The binder covers a patch of catechol O-methyltransferase made of loops and short stretches of helix. A loop bearing a phenylalanine and a proline runs through the patch, accompanied by a tryptophan, a histidine and several positively charged side chains.

Target sequence: AVLPGVFRTGEDRALGNRPQGTNTPLTVLELGTYCGYATILMAQCLPMGARLYTVEMDPRNAAVAEKVIRLAGFDEDTVELIVGASEEVIPQLKEKHGLLKADFVFMDHWKRCYLRDLQLLEAHGLLLEGATIVADNVVFPGAPHFLQYVKTCGKYQCKMHRTSLEYFRAIPDGMAELTYTGLD

The starting design is a three-helix minibinder of 65 residues: MPKYKFTPEELEEYKEKAKYAVKVEDDPEVSDEEYEEAYEAVEAAKRSADDETVEIVMKYADSQL

Its first helix meets target R112, F140 and the stretch from A143 to H145. The second lies against W110, K111, R112, F140 and P141, and the third reaches F140 and A170. Residues numbered above 65 always belong to the target.

Every structure and outcome here comes from computation, with no affinity measured. Each round mutates the reference, meaning the best design so far.

## Round 1: Lysine 46

K46→H, in helix 2, is predicted to impair binding severely. The lysine donates a hydrogen bond to the backbone of target F140. Histidine is shorter and may not reach, though the variant cannot be placed reliably enough to check.

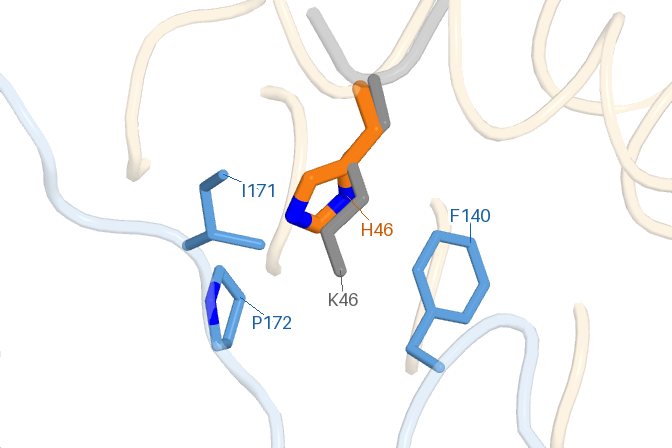
K46→H near target F140, I171 and P172, with the old side chain in gray, the new one in orange and target residues in blue. These views use one predicted model apiece and draw its polar contacts as dashes; the text counts only contacts that most of the models share.

## Round 2: Valine 42

With V42→E in helix 2, the design is expected to be a much weaker binder. The valine rests against target F140 and P141, and the mutant has no dependable docked position. Burying a carboxylate against those nonpolar rings would probably be costly.

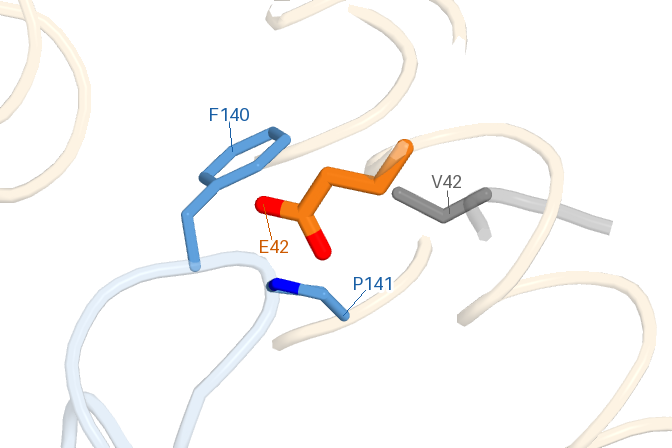
V42→E beside target F140 and P141.

## Round 3: A change in each helix

Y14→H + V42→G + E55→Y is predicted to impair binding greatly. Binder Y14 and V42 both touch target F140, whereas E55 has no consistent partner. Shrinking the first two may uncover the phenylalanine, and glycine can destabilize a helix, but the modelled complex is uncertain and no single mutation can be blamed.

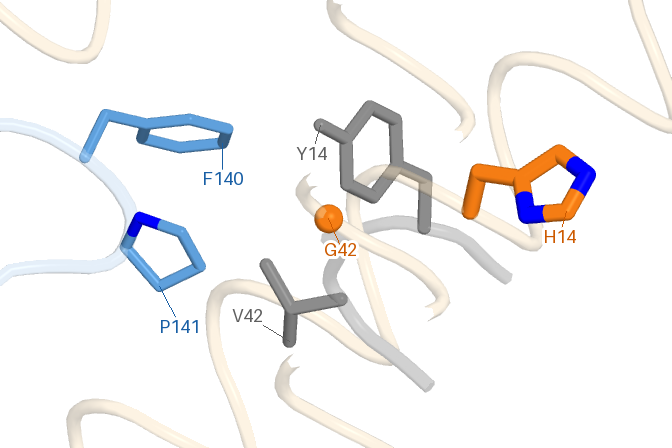
V42→G and Y14→H with target F140 and P141.

## Round 4: Helices 1 and 3

A far weaker binder is expected from E25→A + D26→H + V57→Y. In the reference, binder E25 and D26 hydrogen-bond to target H145, while V57 lies against F140. Alanine cannot make the glutamate's side-chain bonds, and tyrosine may crowd F140. Without a trustworthy placement, these remain possibilities.

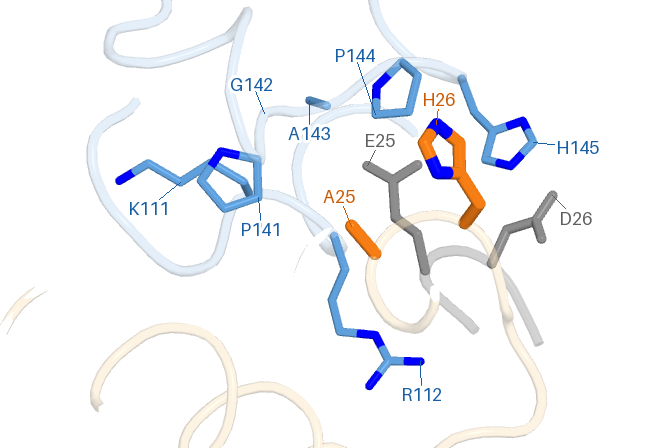
E25→A and D26→H near target K111, R112 and P141 through H145.

## Round 5: Near the N-terminus

K3→R is predicted to improve binding. The lysine, in the binder's opening loop, makes no lasting contact, but the arginine lies against target R169. Both are positive, yet flat guanidinium groups can stack despite their charge. Binder D51 also gains contact with R169 and a hydrogen bond to the A170 backbone, so part of the benefit may be indirect. This design becomes the reference.

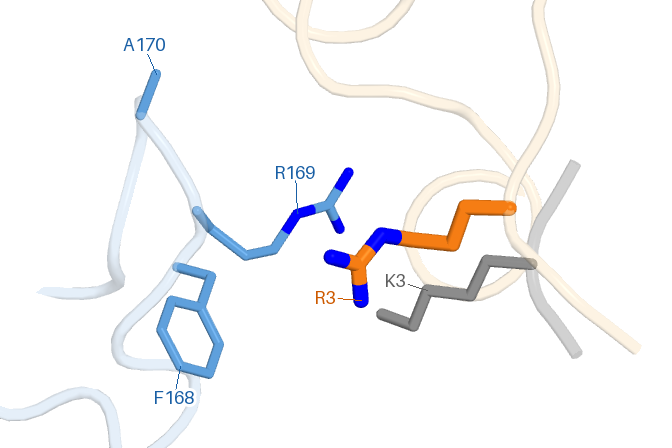
K3→R beside target F168, R169 and A170.

## Round 6: Helix 3 and the tail

Together, D51→N + M58→L + L65→E are predicted to impair binding sharply. Binder D51 forms a salt bridge with target R169, M58 touches F140 and I171, and L65 covers P144 and H145. The mutations remove the bridging charge, reshape a hydrophobic contact and make the terminal side chain acidic. Any of these could be why the variant finds no convincing fit.

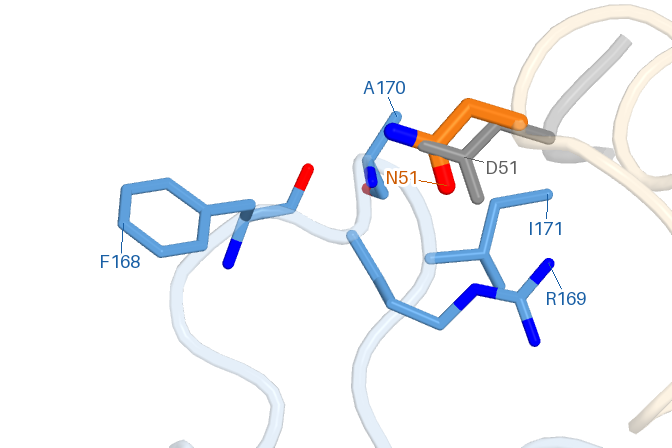
D51→N near target F168 through I171, with the variant superimposed on the earlier design's pose.

## Round 7: Glutamate 25

E25→H, in helix 1, is expected to give a much weaker binder. The glutamate hydrogen-bonds to both the backbone and the side chain of target H145. Histidine still touches H145 and keeps the backbone hydrogen bond to R112, but it loses the bonds to H145 and the contact with P144. Farther off, binder Y39 leaves G142 and D51 leaves A170. Filling this space is apparently no substitute for a well-placed carboxylate.

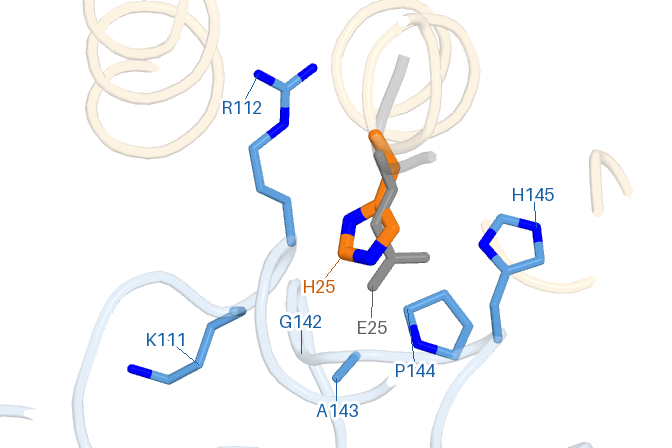
E25→H among target K111, R112 and G142 through H145.

## Round 8: Positions 14, 49 and 51

Y14→R + A49→F + D51→F is predicted to impair binding heavily. Beforehand, binder Y14 touches target F140, the backbone of A49 hydrogen-bonds to R169, and D51 pairs with that same arginine. The new contacts cannot be assigned with confidence. A charge beside F140, the missing salt bridge and the added bulk are all plausible causes.

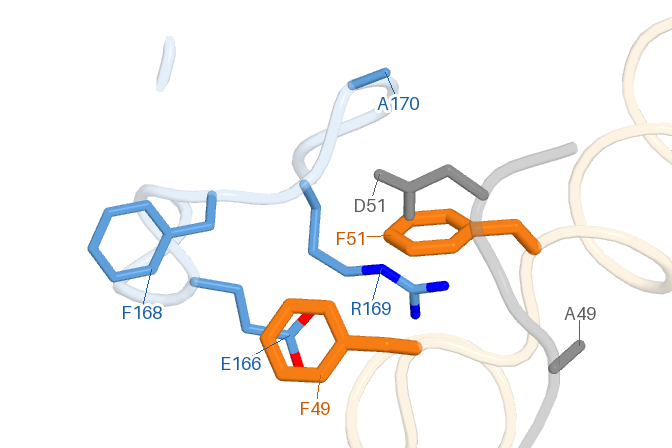
D51→F and A49→F near target E166, F168, R169 and A170, overlaid on the earlier design's pose.

## Round 9: Valine 54

The helix 3 mutation V54→W is expected to make a far weaker binder. Valine fits against target F140 and I171, while tryptophan keeps only F140. Binder A61 now reaches F140, but Y14 and K46 stop packing against it, and D51 no longer rests on R169. The large indole seems to push its neighbors out of position.

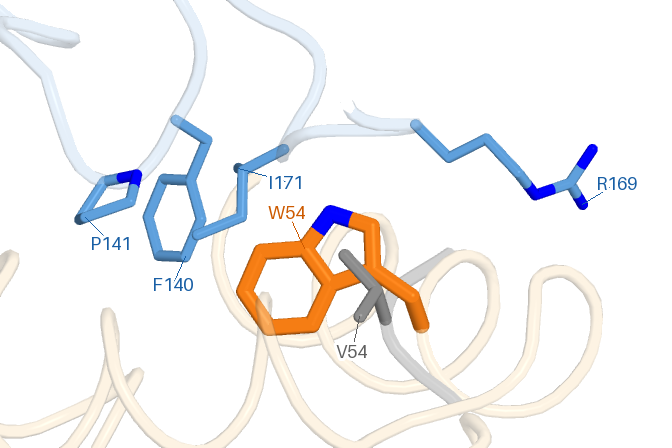
V54→W with target F140, P141, R169 and I171.

## Round 10: Between helices 2 and 3

A49→L is predicted to impair binding by a wide margin. This loop alanine bonds to target R169 through its backbone, which leucine could in principle do too, so the contact does not explain the loss. The variant's placement is unresolved, and one guess is that the larger side chain distorts the turn.

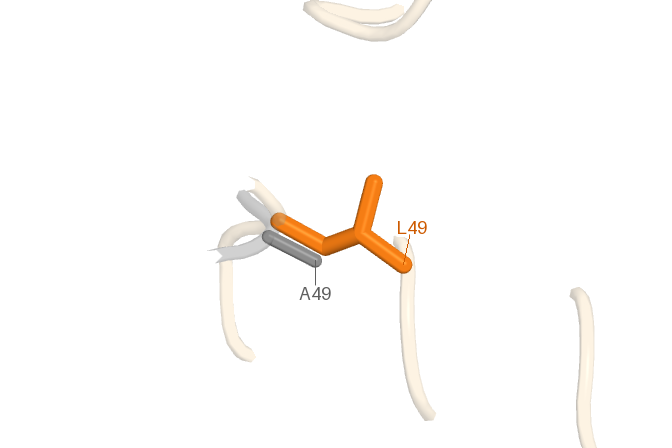
A49→L laid onto the earlier design's pose, with no target residue near enough to draw.

## Round 11: The C-terminus

L65→Q leaves what is expected to be a much weaker binder. Leucine lies across target P144 and H145, whereas glutamine touches only P144. Binder E25 also loses its hydrogen bond to the H145 side chain, and D32 comes close to the like-charged target E87. A nonpolar residue here may help hold H145 against the binder.

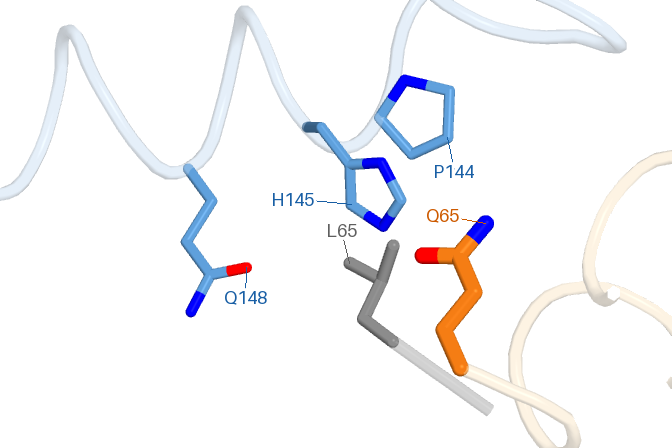
L65→Q beside target P144, H145 and Q148.

## Round 12: Aspartate 62

In helix 3, D62→N is predicted to improve binding. The aspartate has no stable contact, and the asparagine only grazes target P144. So light a touch explains little, although a neutral amide may be easier than a charge to accommodate beside proline. N62 joins R3 in the reference.

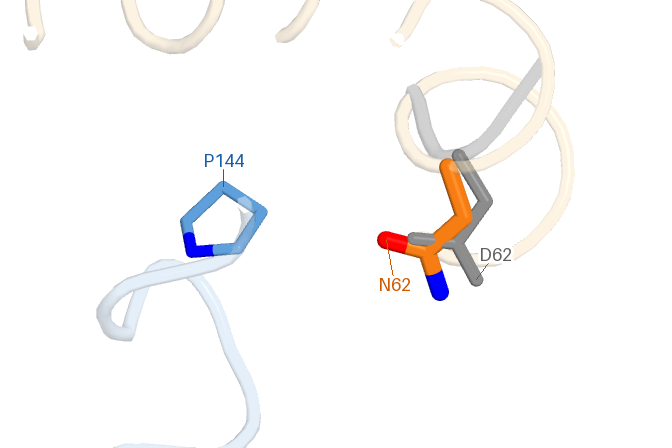
D62→N near target P144.

## Round 13: Serine 48

S48→E is predicted to leave binding about the same. Neither side chain engages the target from this end of helix 2. Binder E36 loses its hydrogen bond to target W110, which suggests that bond is dispensable. The mutation is not kept.

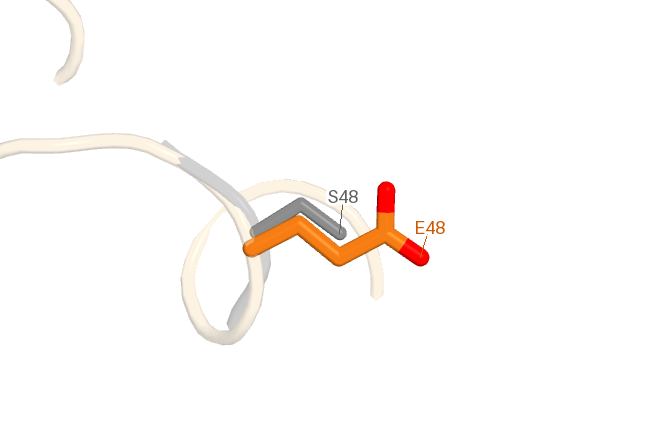
S48→E, with no target residue within drawing range.

## Round 14: Tyrosine 39

With Y39→E in helix 2, a weaker binder is expected. The tyrosine spreads over target K111, P141 and G142. Glutamate gains a salt bridge to K111 and still touches P141, but gives up the rest of that packing. The charge pair apparently does not repay the loss of the broad ring, and Y39 stays.

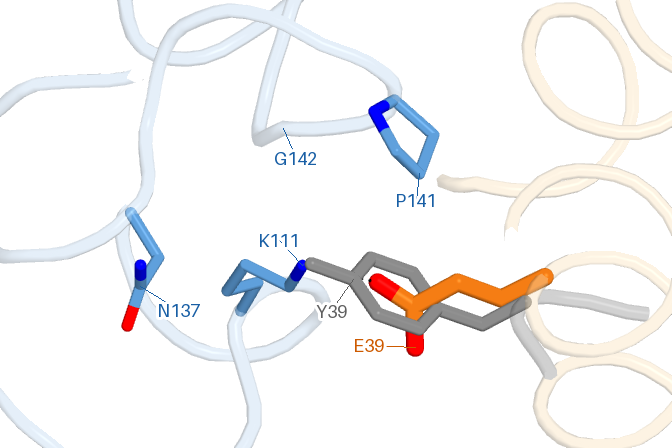
Y39→E with target K111, N137, P141 and G142.

## Round 15: Arginine 47

R47→A, also in helix 2, is predicted to impair binding. Neither residue has a persistent contact with the target, so the interface offers no explanation. The arginine may instead support the binder's own structure or charge balance.

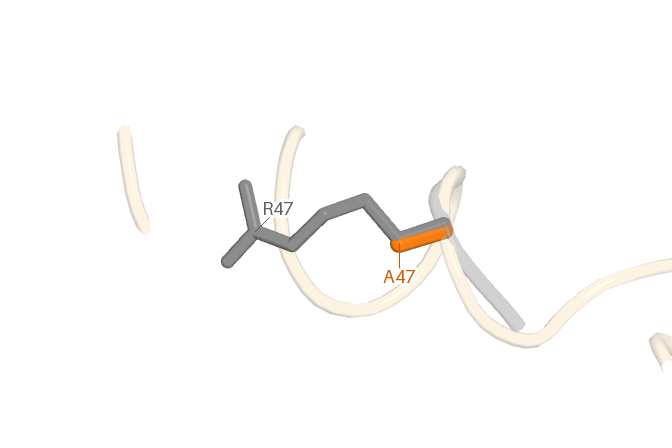
R47→A, with no target residue close enough to show.

## Round 16: Three acidic positions

D26→V + E37→A + E43→D is expected to yield a stronger binder. Binder position 26 still touches target H145, position 43 still touches P141, and position 37 remains out of contact. The differences appear along helix 1, where the V22 backbone gains a hydrogen bond to H145, and E25 lets go of R112 and bonds to the F146 backbone. The helix seems to settle toward H145, though no one mutation can take the credit. All three enter the reference.

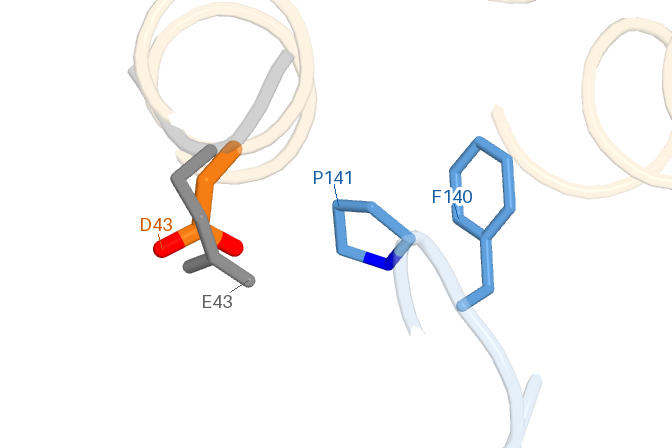
E43→D beside target F140 and P141.

## Round 17: Arginine 47 in a new background

Applied to the updated reference, R47→A is predicted to impair binding severely. Position 47 again stays clear of the target, but this time binder V22 and V24 lose their backbone hydrogen bonds to target H145 and R112, respectively, and Y39 slips off G142. Such distant losses suggest a shift in the binder's shape or seating. R47 is retained.

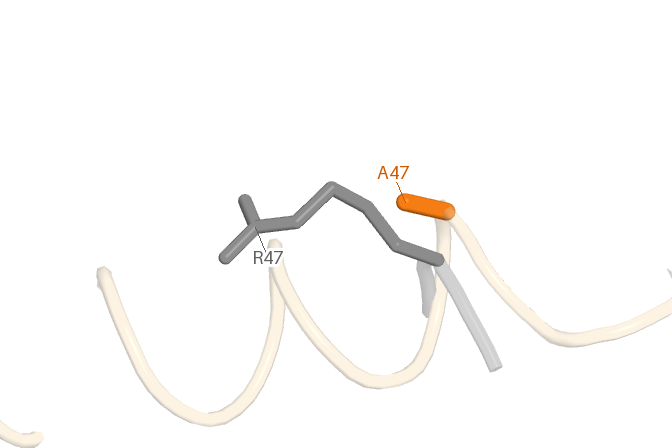
R47→A, with no target residue near enough to appear.

## The resulting design

The best design comes from round 16 and carries K3→R + D26→V + E37→A + E43→D + D62→N. It is expected to be a much stronger binder than the start, and its interface is modelled with confidence.

Final sequence: MPRYKFTPEELEEYKEKAKYAVKVEVDPEVSDEEYEAAYEAVDAAKRSADDETVEIVMKYANSQL

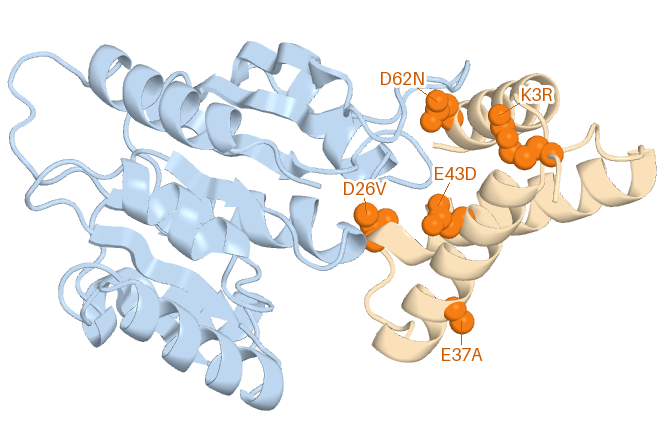
The whole final complex, with the target in pale blue, the binder in pale orange and the side chains that differ from the start as orange spheres.

## What this target wants

The predictions favor a snug, largely nonpolar pocket around target F140, built from binder Y14, V42, V54 and M58, with K46 reaching in to hydrogen-bond to the backbone. Next to it, they prefer tyrosine at position 39, lying over target K111, P141 and G142, to a salt-bridging glutamate.

Around target P144 and H145, they favor a hydrogen-bonding glutamate at binder position 25 and a hydrophobic leucine at 65. Target R112 is held by the backbones of binder V24, D27 and V30, along with Y35 and a salt bridge from D32, although none of these is tested by mutation.

At the margins, arginine at binder position 3 and asparagine at 62 are each favored, even though neither keeps a steady contact in the final model. V26, A37 and D43 are supported only as a group.

The changes to avoid, by these predictions, are a negative charge at binder position 42, a bulky ring at 54, histidine at 25 or 46, and a polar side chain at 65. They also favor keeping the small A49 and the charged R47, so a side chain that makes no direct contact with the target is not necessarily free to change.